Designing a minibinder against a DUF1987 domain-containing protein

An exposed phenylalanine marks the middle of this binding site, on a strand of a DUF1987 domain-containing protein from Ekhidna sp. A 71-residue minibinder lays its second strand alongside that strand, while its two helices cover the neighboring side chains. The structures and outcomes described here are model predictions, so experiments might show different effects on binding.

Target sequence: MKKEPQFAFYCIEATEVTPRVYFNLTRGVFEIKGRSYPSNSLSFYKRILDHLTLLQDSGIKLDLSVRIILEYFNTSSSKCLHNLVRKLNEFIEKGHRVQINWYYPYEDEDMKELVEDMNGLFGNKMKVIRAMTH

Starting binder: PKYELTGENDSGKEVSEEVLEEVFELVLEAYEAAKNGDDEETDKVEEEIKKIVYSKYPEEKGVFIPLQTVN

In silico complex, binder last:
């Protein structure tokens, strides 16, 4: 028998060092919010990236609103976030409807630069937005 | 169509069949609410699912629930 995904719901609760993650395929929502400096960033992001690969291989057309709202991320998380954004851009290149909004903290010019560089690497398909909340 | 539910916590351990049976109808309710755009109902049902899973796995901080058709 062949199994085909019809609905995916997952969430990861925020901790002091890892963000909240929410995904609902049917609602078309993918949100990462908080701070990211786990001791093992690969372990934290692996399940998320693997799920995106499963969706990529499934033949399902996505209509997905992605919100990345990070107050801080360390270098190892940055590598995982690059891989995440690259994979989301692959969906866009394959004709999926994926909107990526990255909100950077109001005064964080270093993050703004990193995210804009990341955006440039993948074809400038993200909206890079200054967060207005303090 | 027939549905099969699987689930894993954030450590990668499989959620037991007992827990999956307990949340199965809630997962279908969340799916239907999401299809109808009923954000309030979807949020409510998803919180109920999380309560059940976390009561059985109190050390875990995450829930992964794919619903699949079986042909």
């Amino acid at each position: 028998m062949k199994k085909e995904p019809q609905f995916a719901f997952y969430c990861i609760e925020a901790t002091e060092v890892t963000p909240r993650v929410y995904f609902n395929l049917t609602r078309g929502v993918f949100e990462i919010k908080g701070r990211s400096y786990p001791s093992n960033s690969l372990s934290f992001y692996k399940r998320i990236l693997d799920h995106l690969t499963l969706l990529q291989d499934s033949g399902i057309k996505l209509d997905l609103s992605v919100r990345i709202i990070l107050e801080y991320f360390n270098t190892s998380s940055s590598k995982c976030l690059h891989n995440l954004v690259r994979k989301l851009n692959e969906f866009i290149e394959k004709g999926h409807r994926v909107q990526i909004n990255w909100y950077y903290p109001y005064e964080d010019e270093d993050m703004k630069e990193l995210v804009e560089d990341m955006n440039g690497l993948f074809g400038n398909k993200m909206k890079v937005i200054r967060a207005m909340t303090h | 169509p027939k549905y099969e539910l699987t689930g894993e916590n954030d450590s990668g351990k499989e959620v037991s069949e007992e827990v999956l049976e307990e949340v199965f109808e809630l997962v279908l309710e969340a799916y239907e609410a999401a299809k109808n755009g009923d954000d309030e109902e979807t949020d409510k049902v998803e919180e109920e699912i999380k309560k059940i899973v976390y009561s059985k796995y109190p050390e875990e901080k995450g829930v992964f629930i794919p619903l699949q058709t079986v042909n």

Each step mutates the parent sequence, meaning the best binder so far.

Step 1. Mutating glutamate 46 to leucine and leucine 67 to asparagine is predicted to impair binding severely. In the parent, Glu46 on the second helix touches target Phe9, hydrogen-bonds to target Tyr22 and Asn24, and forms a salt bridge with target Arg27. Leucine cannot make those polar bonds, and asparagine probably suits target Phe7 less well than the hydrophobic Leu67. No reliable binding mode emerges, and the parent stays.

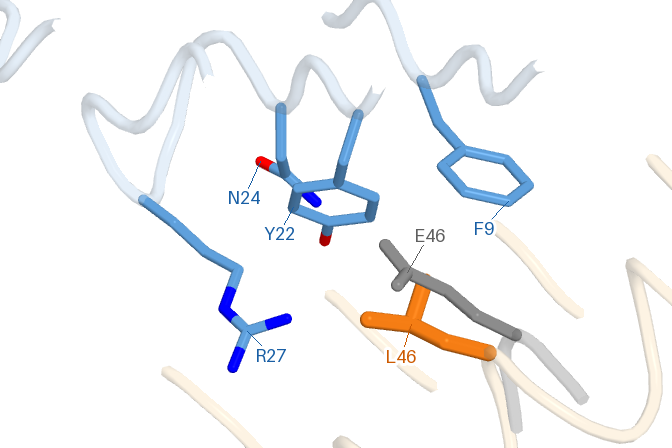
Glutamate 46 to leucine is overlaid on the parent's pose, with the old side chain gray, the new one orange, and target Phe9, Tyr22, Asn24 and Arg27 blue. Only one of the repeated predictions is pictured each time, with dashes for its possible hydrogen bonds; the text goes by what most predictions agree on, which may be fewer bonds.

Step 2. Alanine 34 to proline, isoleucine 49 to valine and lysine 50 to tyrosine together underperform badly in silico and are discarded. The binder cannot be placed with confidence. Proline may distort the first helix where Ala34 meets target Thr26, and tyrosine lacks the charge that pairs Lys50 with target Glu13. The parent's Ile49 has no consistent target contact.

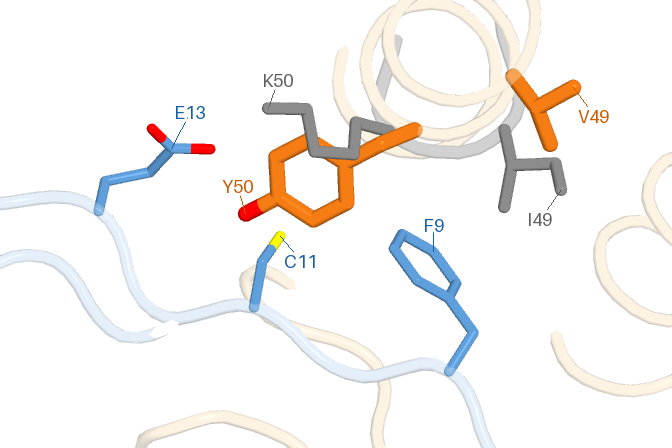
Lysine 50 to tyrosine and isoleucine 49 to valine are overlaid on the parent's pose near target Phe9, Cys11 and Glu13.

Step 3. Changing glutamate 46 to threonine, glutamine 68 to lysine and asparagine 71 to isoleucine is computed to be highly unfavorable. The short Thr46 loses glutamate's polar network, and the binder shifts. Lys68 pairs with target Phe7, whereas Gln68 lies against target Lys3 and Glu4, suggesting a strand out of register. Ile71 loses a faint contact with the target's N-terminus. The parent stands.

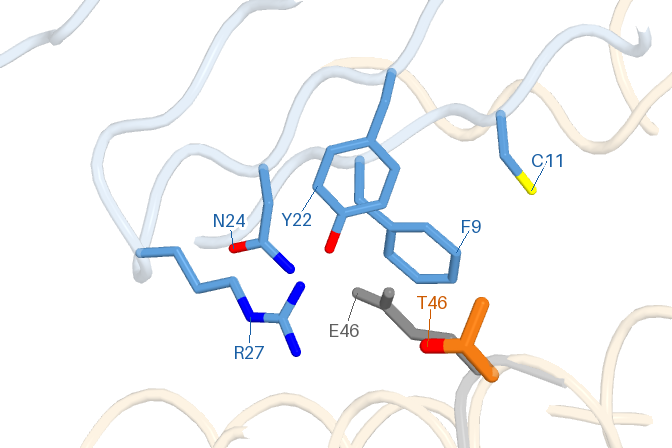
Glutamate 46 to threonine is shown with target Phe9, Cys11, Tyr22, Asn24 and Arg27.

Step 4. Alanine 34 to glutamine, lysine 50 to tryptophan and isoleucine 65 to tyrosine are expected to reduce affinity sharply, and none is kept. The original residues meet target Thr26, Glu13 and the Phe9 backbone, respectively. Larger side chains may crowd this surface, but without a dependable structure the cause remains uncertain.

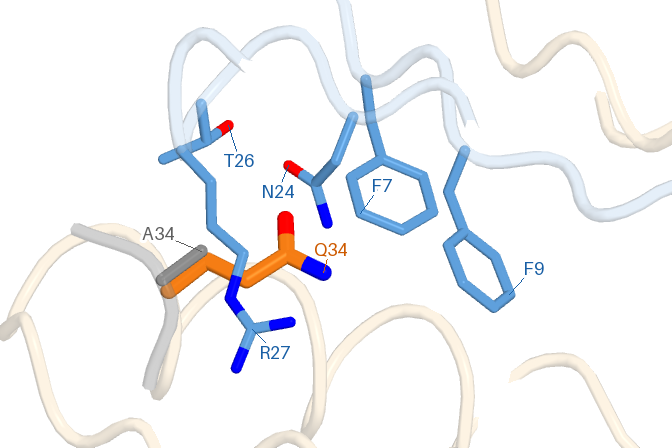
Alanine 34 to glutamine appears among target Phe7, Phe9, Asn24, Thr26 and Arg27.

Step 5. With glutamate 8 to isoleucine and glutamate 46 to aspartate, the binder greatly underperforms in silico. Its first strand loses both the salt bridge from Glu8 and the backbone hydrogen bond from Asn9 to target Arg47. Asp46 retains target Phe9 and Tyr22 but loses target Asn24 and Arg27, suggesting that reach matters as well as charge. The parent is retained.

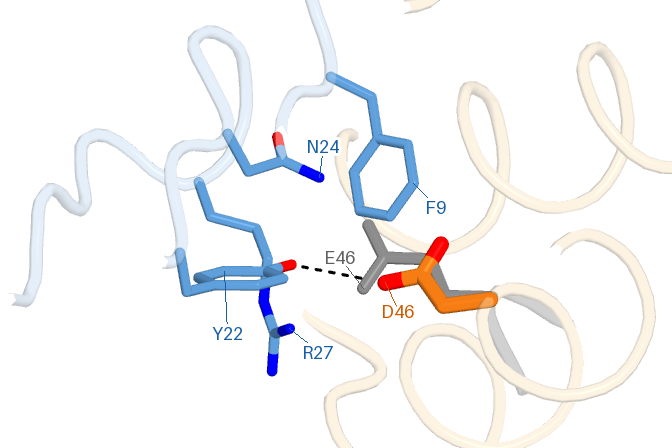
Glutamate 46 to aspartate is drawn beside target Phe9, Tyr22, Asn24 and Arg27.

Step 6. Pairing alanine 34 to glutamine with phenylalanine 64 to tyrosine is predicted to impair binding greatly. On the binder's second strand, Phe64 nestles against target Tyr10, Ile12 and Arg47. Tyr64 instead meets target Tyr10 and His51, perhaps because its hydroxyl fits the original spot poorly. Gln34 adds contacts with target Phe7 and Arg27, while binder Lys35 leaves target Thr26. Both mutations are dropped.

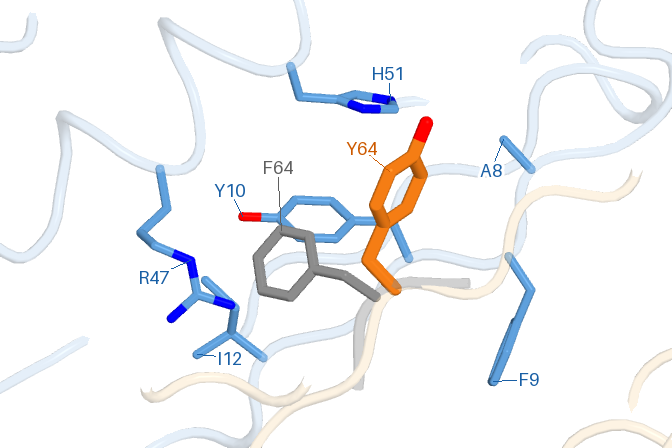
Phenylalanine 64 to tyrosine is shown with target Tyr10, Ile12, Arg47 and His51.

Step 7. Glutamate 8 to aspartate and proline 66 to arginine are expected to enhance affinity, and both enter the parent sequence. The contacts offer little explanation: Asp8 gives up the salt bridge to target Arg47, and Arg66 only grazes target Phe7, Ala8 and His51. Removing proline may relax the second strand, where neighboring Ile65 now rests against target Phe9.

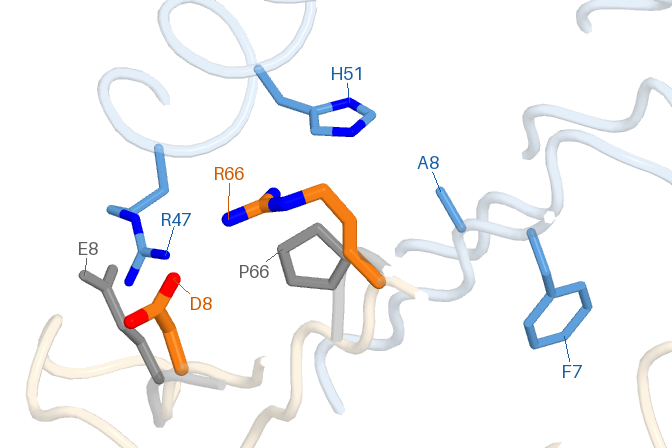
Proline 66 to arginine and glutamate 8 to aspartate appear with target Phe7, Ala8, Arg47 and His51.

Step 8. A variant with aspartate 10 to leucine and lysine 35 to glutamate outperforms the parent in silico and replaces it. Leu10, in a loop, keeps the backbone hydrogen bond to target Arg47 and adds a hydrophobic contact with target Ile12, a plausible source of the gain. However, Glu35 also sits more firmly against target Thr26, and binder Asp8 now forms a salt bridge with target Arg47, so credit cannot be assigned.

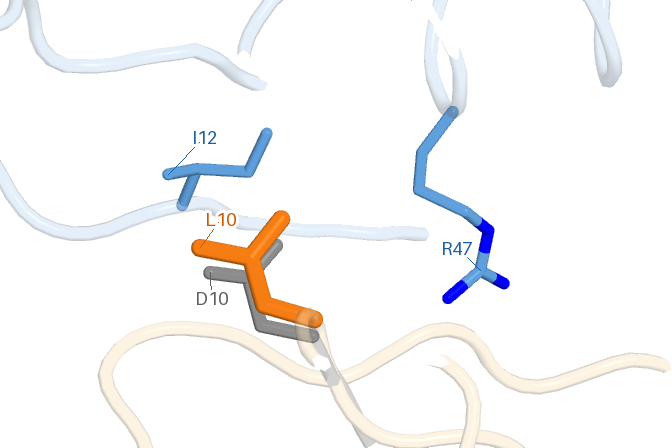
Aspartate 10 to leucine is drawn beside target Ile12 and Arg47.

Step 9. Combining threonine 42 to glycine, phenylalanine 64 to isoleucine and isoleucine 65 to threonine is computed to be strongly unfavorable, leaving the parent unchanged. No convincing complex forms. Glycine removes the side chain touching target Arg27 and may loosen the second helix, while the strand mutations probably thin the hydrophobic cover over target Phe9, Tyr10 and Ile12.

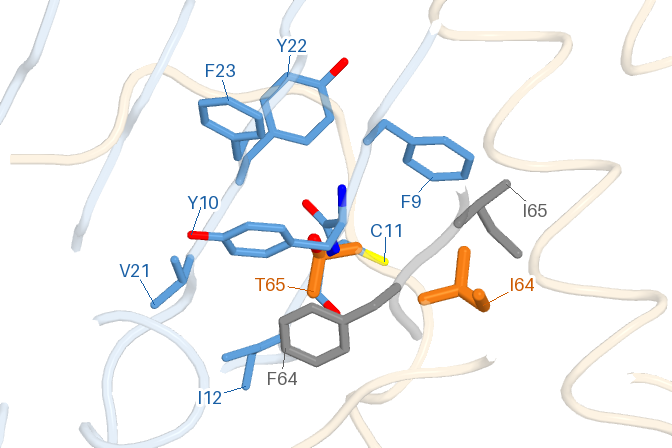
Phenylalanine 64 to isoleucine and isoleucine 65 to threonine are overlaid on the parent's pose near target Phe9, Tyr10, Cys11 and Ile12.

Step 10. Aspartate 8 to glutamate, glycine 12 to serine and phenylalanine 64 to leucine are expected to reduce affinity and are set aside. Leu64 touches target Tyr10 and His51 but loses target Ile12 and Arg47. Neither Glu8 nor Ser12 holds a lasting contact, and the backbone bonds from binder Asn9 and Leu10 to target Arg47 disappear. The contacts around this arginine seem to depend on one another.

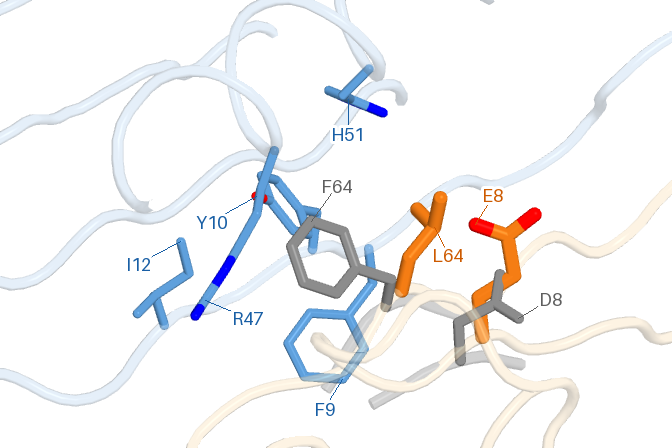
Phenylalanine 64 to leucine and aspartate 8 to glutamate are shown with target Tyr10, Ile12, Arg47 and His51.

Step 11. Mutating glutamate 35 to phenylalanine, aspartate 39 to glutamine and threonine 69 to tyrosine is predicted to impair binding. Phe35 keeps only a glancing contact with target Thr26, and Gln39 trades a salt bridge with target Arg27 for hydrogen bonds. Tyr69 leans on target Glu4 but loses threonine's backbone pairing with it, which may fray the strand. The parent carries on.

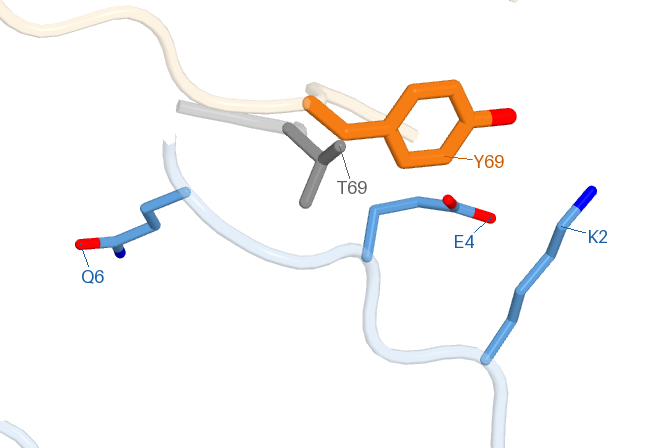
Threonine 69 to tyrosine appears with target Lys2, Glu4 and Gln6.

Step 12. With lysine 61 to asparagine and phenylalanine 64 to serine, the design underperforms by a wide margin in silico and is dropped. Its position on the target is unresolved. Lys61 pairs with target Glu13 through its backbone, which asparagine could also do, so the likelier cause is losing the ring that covers target Tyr10, Ile12 and Arg47.

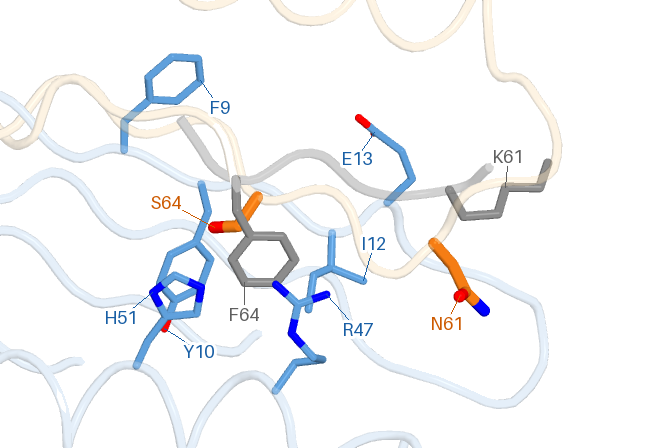
Phenylalanine 64 to serine and lysine 61 to asparagine are overlaid on the parent's pose near target Tyr10, Ile12, Glu13 and Arg47.

Step 13. Leucine 26 to methionine and isoleucine 65 to phenylalanine are computed to be unfavorable, so the parent stays. Binder position 26 has no persistent target contact in either form, and Phe65 preserves both backbone pairing and packing with target Phe9. Apart from binder Thr69 slipping off target Gln6, the contacts do not explain the decline.

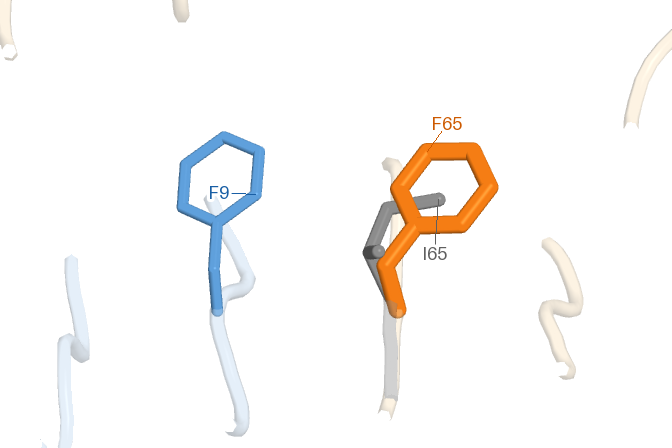
Isoleucine 65 to phenylalanine is drawn beside target Phe9.

Step 14. The combination of valine 63 to tyrosine, threonine 69 to tyrosine and asparagine 71 to tyrosine underperforms in silico and is not kept. Strand pairing survives, Tyr63 reaches target Phe9, and Tyr71 bonds to target Lys2 and Glu4. Meanwhile, binder Lys50 loses target Cys11 and binder Gln68 loses target Pro5. The bulky rings may gain their contacts at the expense of existing packing.

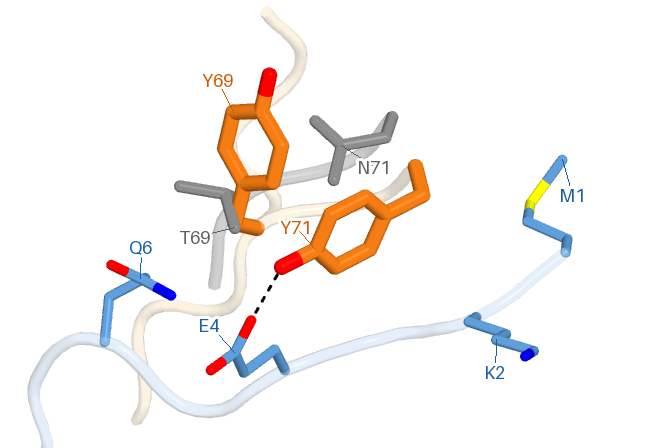
Threonine 69 to tyrosine and asparagine 71 to tyrosine are shown with target Met1, Lys2, Glu4 and Gln6.

Step 15. Asparagine 9 to valine, lysine 61 to arginine and glutamine 68 to glutamate are predicted to improve binding, and all join the parent sequence. Val9 preserves the backbone bond to target Arg47, and Arg61 adds packing against target Glu13 and Thr15. Glu68 still lies along target Lys3, Glu4 and Pro5, where its charge may complement the lysine, although no salt bridge appears. Binder Asn71 also extends the backbone pairing to target Lys2. The individual contributions cannot be separated.

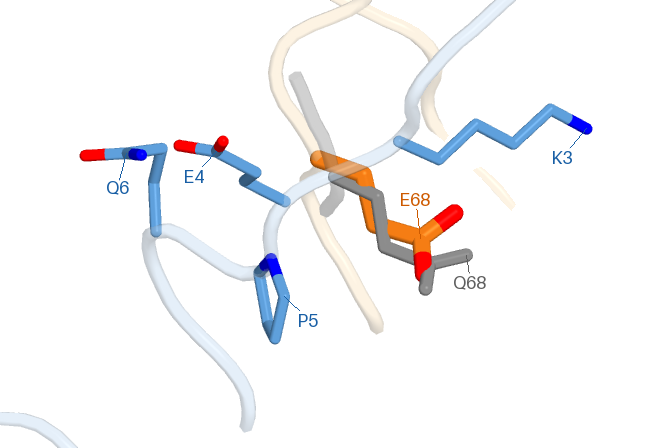
Glutamine 68 to glutamate appears with target Lys3, Glu4, Pro5 and Gln6.

Step 16. Changing glutamate 46 to alanine and glutamate 68 to glycine is expected to reduce affinity drastically. Ala46 still touches target Phe9 but loses the bonds to target Tyr22, Asn24 and Arg27. Gly68 scarcely meets the target, and its flexibility may explain why binder Asn71 releases target Lys2. Neither mutation is kept.

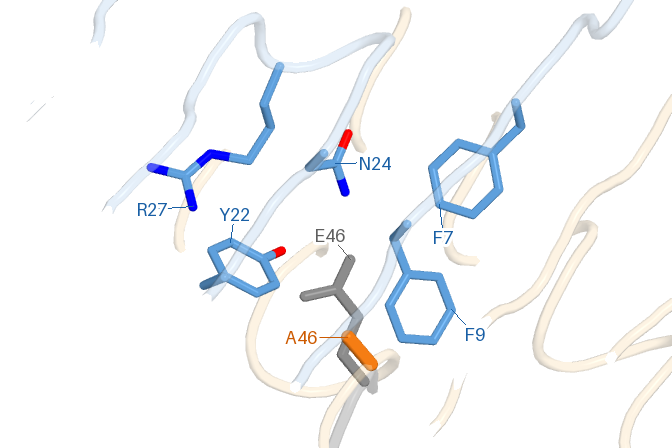
Glutamate 46 to alanine is shown with target Phe7, Phe9, Tyr22, Asn24 and Arg27.

The best design overall carries the mutations from steps 7, 8 and 15. It far outperforms the starting binder in silico, and its interface is predicted with confidence.

Final binder: PKYELTGDVLSGKEVSEEVLEEVFELVLEAYEAAENGDDEETDKVEEEIKKIVYSKYPEERGVFIRLETVN

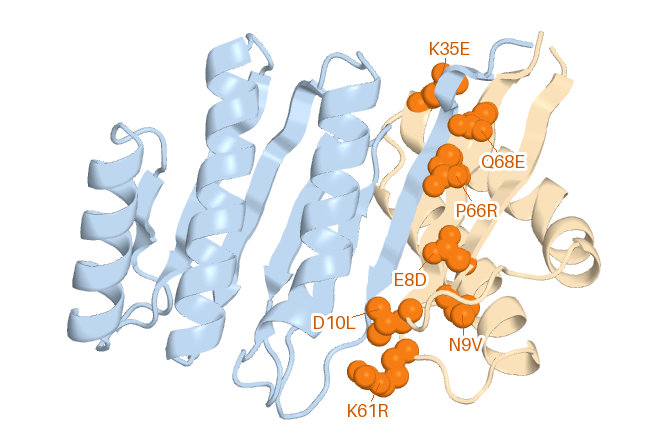
The final complex shows the target in pale blue and the binder in pale orange, with side chains that differ from the start as orange spheres.

For this target, the predictions favor a binder whose residues 61 to 71 pair along the target backbone from Glu13 to Lys2. Hydrophobic side chains accompany that pairing: binder Phe64 and Leu10 meet target Ile12, while binder Ile65 and Leu67 cover target Phe9 and Phe7. Acidic side chains face the target's arginines, with binder Asp8 at Arg47 and binder Asp39, Asp43 and Glu46 at Arg27. Binder Lys50 and Arg61 supply positive charge near target Glu13.

The predictions argue most consistently against replacing binder Glu46, which seems to need both length and charge, or Phe64, where a plain aromatic ring fares best. They also disfavor glutamine or proline at binder position 34, aromatic rings at 50, 65 and 69, and glycine at 42 and 68. Since every mutation is tested alongside others, these preferences for single positions remain inferences.